Designing a minibinder against a Sphingobacterium helix-turn-helix protein

Target sequence: MNKYLHCEGCFDISAKPKECRQPCLHDAFRYLVDKITDSSEQIKALILRKLPDPPLELVHSKEVCRYVGIVSKTLYRCEKQGLILPFKKDHTGKYFLHTDMVAFKKKYHHLAD

Starting binder, 75 residues: SMMLKIVQKKSKKLFKEIDAAIKKFKKQIKEIEASDESDETKEVKKNYLKRDIRKLKIMRKDIKSEVKMFKKMAN

The site runs from a largely hydrophobic helical face of the target (L25 to I47), through a loop (R49 to L56), to a patch around L85, F87 and D100. Binder helix 1 lies along the helical face, while helix 2 spans all three regions. All structures and binding effects here are computed, not measured. Each variant is built on and compared with the template, the best design so far. Changes always name binder residues.

1. K10M, K55Q and D62E leave the ranking about level. Methionine covers target V33 and I36 as lysine did, and glutamate keeps aspartate's salt bridge to target K35. Q55 adds a hydrogen bond to the target's G82 backbone without evident benefit. The template stays.

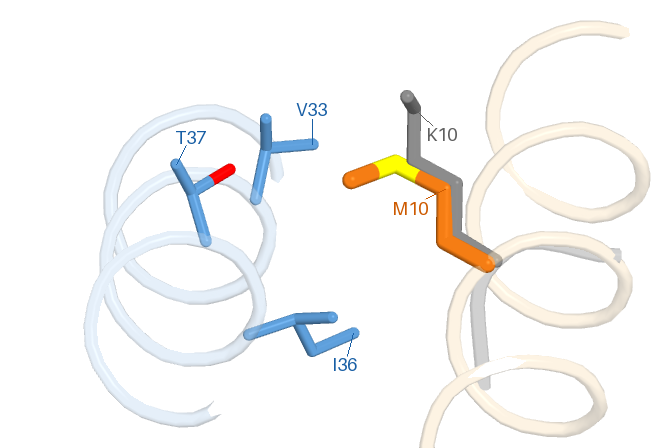
K10M beside target V33, I36 and T37, with the old side chain gray, the new one orange and target residues blue. Here and below, any dashes link polar atoms that lie close in one sampled model; only those that persist from model to model count as bonds in the text.

2. With T41E, Y48I, R54K and E66L, there is no clear predicted change, and none is kept. I48 holds target L51, P52 and F87 but gives up the tyrosine's reach to L56 and L97. L66 trades a salt bridge with target K35 for packing against Y31. Gains and losses may cancel.

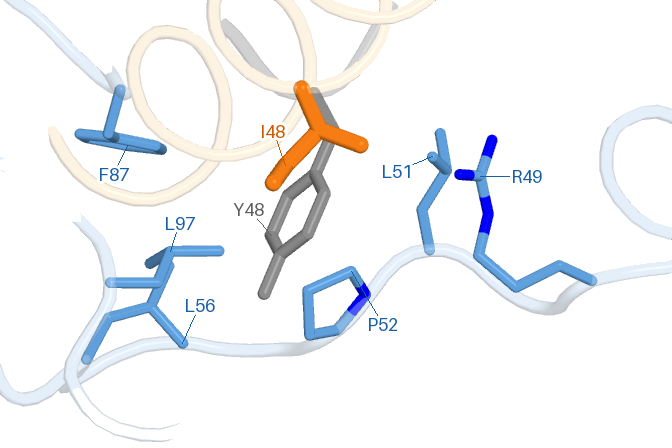
Y48I among target R49, L51, P52, L56, F87 and L97.

3. The set N47I, L49Y, K55W and M73Y ranks about even with the template, which stands. The large W55 spreads beyond target L85 to Q42, L46 and G82, while Y73 loses methionine's contacts with target L25 and A28. Positions 47 and 49 keep their partners.

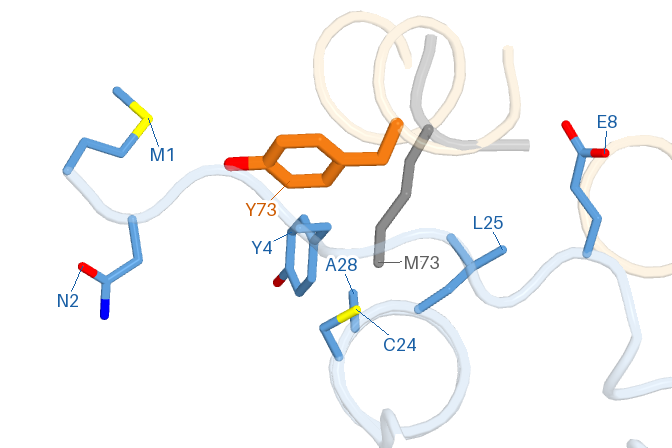
M73Y near target Y4, C24, L25 and A28.

4. E40W, R51I and D62E are expected to leave affinity much the same, and are set aside. I51 gives up arginine's salt bridge to target D100, but escapes the like charge of target R49 and gains F87, plausibly an even exchange. W40 meets only target P54, as glutamate did.

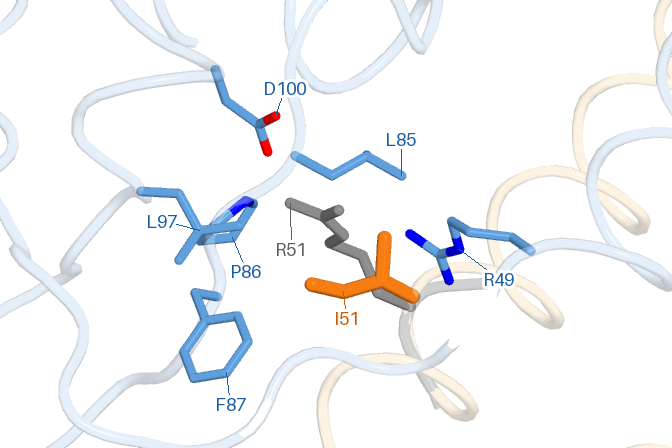
R51I with target R49, L85, F87 and D100.

5. T41V, R51K, K55G and E66L give a predicted gain and form the new template. K51 keeps the bridge to target D100, adds packing on F87 and no longer sits close to R49, so lysine may suit this mix of charge and hydrophobic surface. L66 lies against target Y31, L32 and K35, V41 stays on P54, and G55 nearly lets go of L85. Credit is hard to assign, since E66L also appeared in the neutral variant 2.

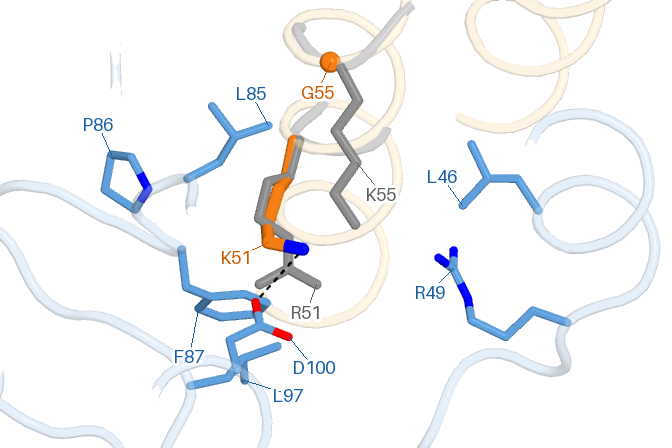
R51K and K55G near target R49, L85, F87 and D100.

6. Combining E17D, I18K, K24I and V44F ranks worse, so the template is retained. The shorter D17 loses the hydrogen bond to target S40, and F44 exchanges target L56 for F87. K18 puts a charge near the hydrophobic target I43, while I24 drops a faint contact with I47. Any of these could contribute.

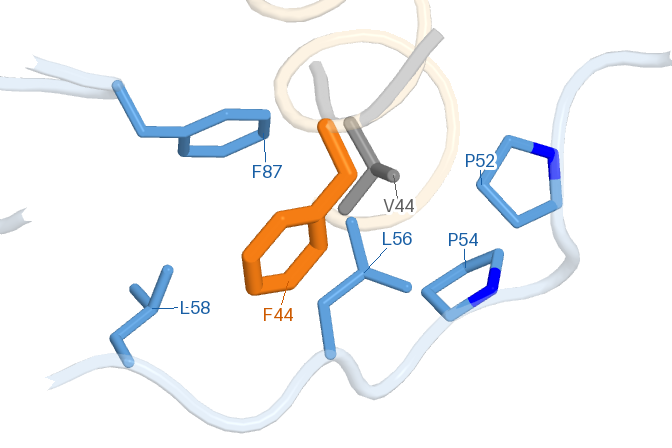
V44F among target P52, P54, L56 and F87.

7. N47V, M59Y, D62E and M73F bring a large predicted loss and are discarded. Y59 hydrogen-bonds to target Q42 but loses methionine's packing across S39, Q42 and I43, and F73 shifts from target F11 toward P23 and C24. The rings may fit poorly. V47 still meets target F87, and E62, tolerated earlier, bridges to K35.

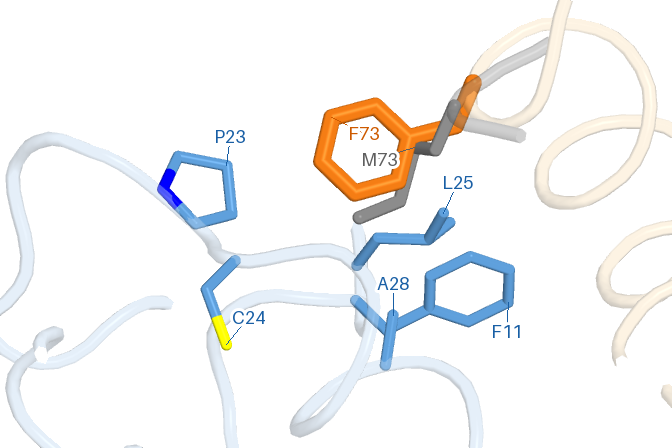
M73F with target F11, P23, C24, L25 and A28.

8. The ranking hardly moves with V7I, K10M and A74V, and the template holds. I7 keeps target F29 and L32, M10 keeps V33 and I36, and V74 firms up a marginal contact with L25. Extra hydrophobicity seems to add little on this already covered face.

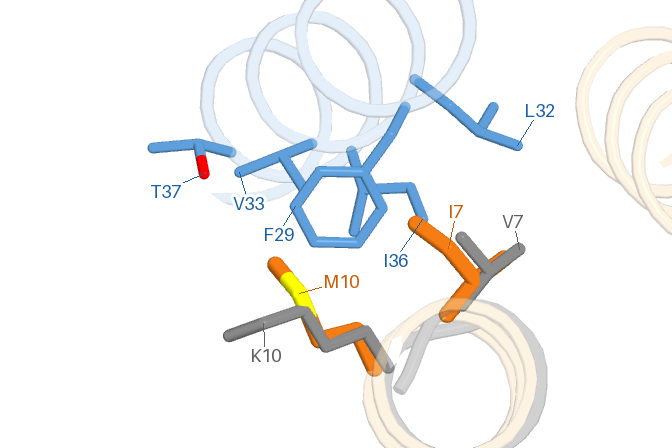
V7I and K10M against target F29, L32, V33 and I36.

9. M3P, I6M, K24R and F25M are predicted to be roughly neutral and are not adopted. P3 loses target L25 and H26, though both it and M6 still meet F29. M25 only grazes target L46, where phenylalanine covered L46 and I47, and R24 remains peripheral. The contacts do not explain why these losses cost so little.

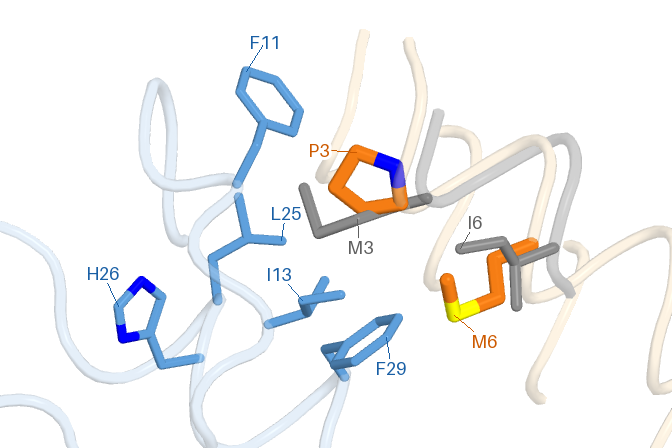
M3P and I6M near target L25, H26 and F29.

10. S11K, M59Q and D62E are expected to enhance affinity, and all enter the template. Q59 replaces methionine's packing with hydrogen bonds to target S39 and Q42, a sensible match of an amide to two polar side chains. E62 reaches target K35, with which aspartate had no stable contact in the outgoing template. K11, like serine, only brushes target I36. Because D62E brought no gain in earlier combinations, Q59 is an attractive explanation, though it is not isolated.

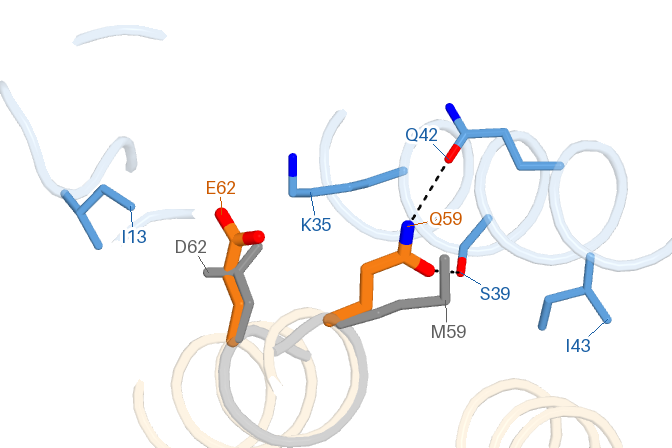
M59Q and D62E facing target K35, S39, Q42 and I43.

11. The variant carrying E17A, V41I, Y48E and L56M ranks far worse and is dropped. E48 abandons the tyrosine's hydrophobic cluster (target L51, P52, L56, F87 and L97) for a salt bridge with target K50. The binder shifts, and its positions 41 and 44 leave target P54. A17 also loses the bond to target S40, while M56 adds L46. A charge at 48 probably suits the cluster badly.

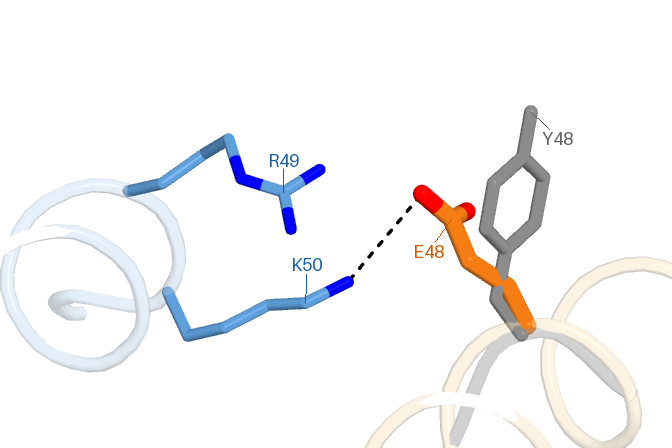
Y48E near target R49 and K50, with the old binder overlaid on the new pose.

12. For Y48D, Q59K and K72P, the predicted loss is large, leaving the template in place. D48 also turns to target K50, and again the binder shifts off P54, strengthening the case against an acid here. K59 keeps a hydrogen bond to target Q42 but not to S39. P72 makes no lasting target contact, though proline could disturb helix 2.

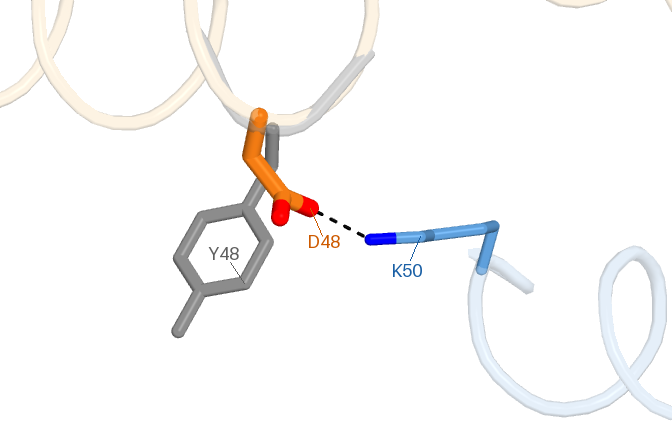
Y48D and target K50, with the old binder overlaid on the new pose.

13. K51L, Q59E and F70Y are expected to reduce affinity sharply, and none carries forward. Leucine forfeits the bridge to target D100, although variant 4 tolerated that loss. E59 bonds to target S39 but no longer Q42. Y70 keeps the same neighbors, target L25, A28, F29 and L32, where its hydroxyl may be costly to bury.

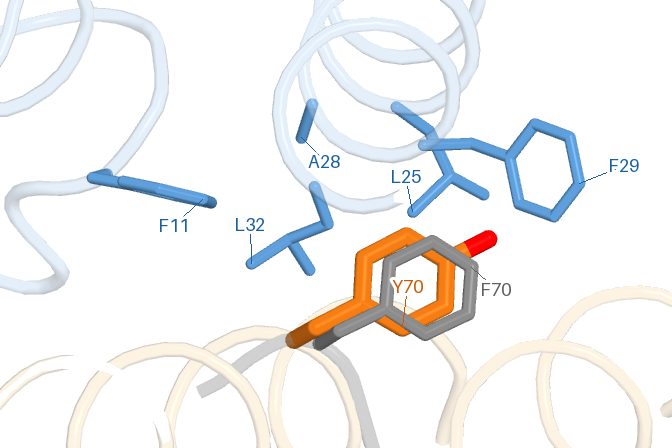
F70Y among target F11, L25, A28, F29 and L32.

14. Together, E17S, K45W and Y48T rank better and become the template. W45 keeps lysine's contact with target L51 and adds hydrogen bonds to D53 and the P52 backbone. The small, uncharged T48 touches only target L51 and P52, and binder V44 gains P52. A closer fit to this loop may outweigh the tyrosine's lost reach. S17 gives up the bond to target S40, which therefore appears dispensable.

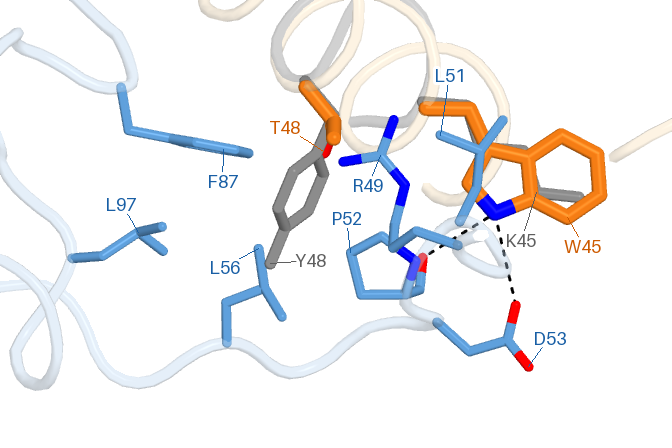
Y48T and K45W along target L51, P52 and D53, with L56, F87 and L97 nearby.

15. A large predicted loss follows W45M, D52F and G55L, so they are not kept. M45 still meets target L51 but lacks both of tryptophan's hydrogen bonds, and F52 replaces the salt bridge to target R49 with packing. L55 adds contacts with target Q42, G82 and L85. Since variant 3 tolerated bulk at 55, the lost polar bonds look the likelier cause.

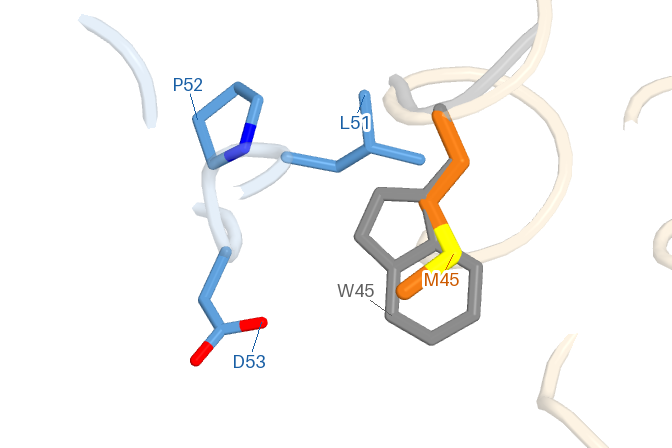
W45M beside target L51, P52 and D53.

16. With L14E, E40M and D52N, the design ranks far worse, and the template is unchanged. E14 gains hydrogen bonds to target S39 and S40, but placing a charge against I36 may cost more than they return. M40 stays on target P54. N52 keeps target L46 but loses the R49 salt bridge, a loss shared with variant 15.

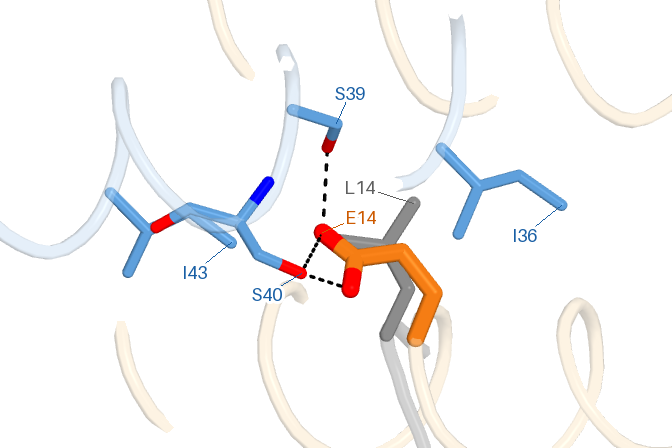
L14E with target I36, S39, S40 and I43.

17. W45K, T48I and M69K are expected to reduce affinity and are not taken up. K45 forms a salt bridge with target D53 but lacks the bond to the P52 backbone. I48 gains target F87, while binder K51 loses F87 and binder V44 loses P52. K69 only skims target L5. The result is consistent with W45 and T48 suiting the loop as a pair.

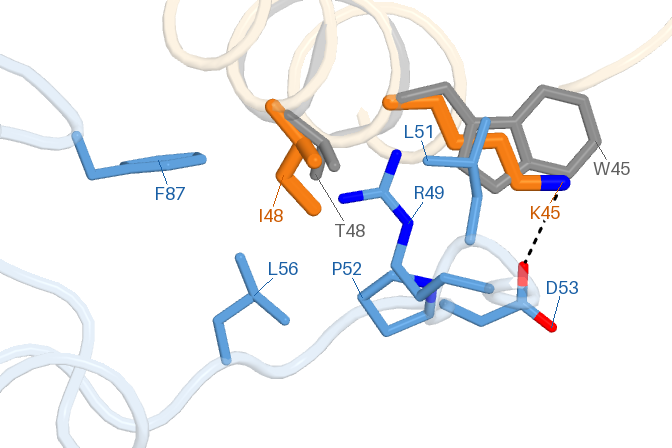
T48I and W45K near target L51, P52, D53 and F87.

The best design is variant 14, which combines the changes of variants 5, 10 and 14. It ranks far better than the start and has a confidently predicted interface.

Final binder: SMMLKIVQKKKKKLFKSIDAAIKKFKKQIKEIEASDESDEVKEVWKNTLKKDIRGLKIQRKEIKSLVKMFKKMAN

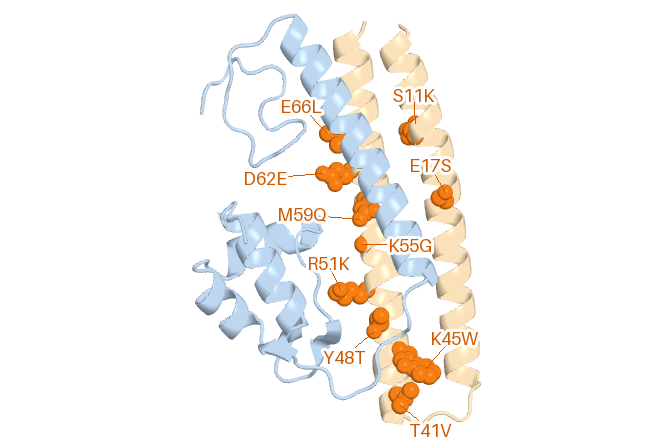
The final complex, with the target pale blue, the binder pale orange and side chains that differ from the start as orange spheres.

On the target's helical face, the predictions favor hydrophobic cover from binder V7, L14, I63, L66, F70 and M73, over target L25 to I36. Beside it, they favor a neutral amide at binder 59 for target S39 and Q42. At the target's L51 to P54 loop, they favor tryptophan at 45, a compact, uncharged threonine at 48 and valine at 44. The preferred design also pairs binder D52 with target R49, binder K51 with target D100 and binder E62 with target K35.

The predictions disfavor acids at binder 48 or 14, a charge or aromatic ring at 59, a hydroxyl on the ring at 70, and removal of the acid at 52 or the tryptophan at 45. Every variant carried several changes, so these preferences are inferences, firmest where a pattern repeats.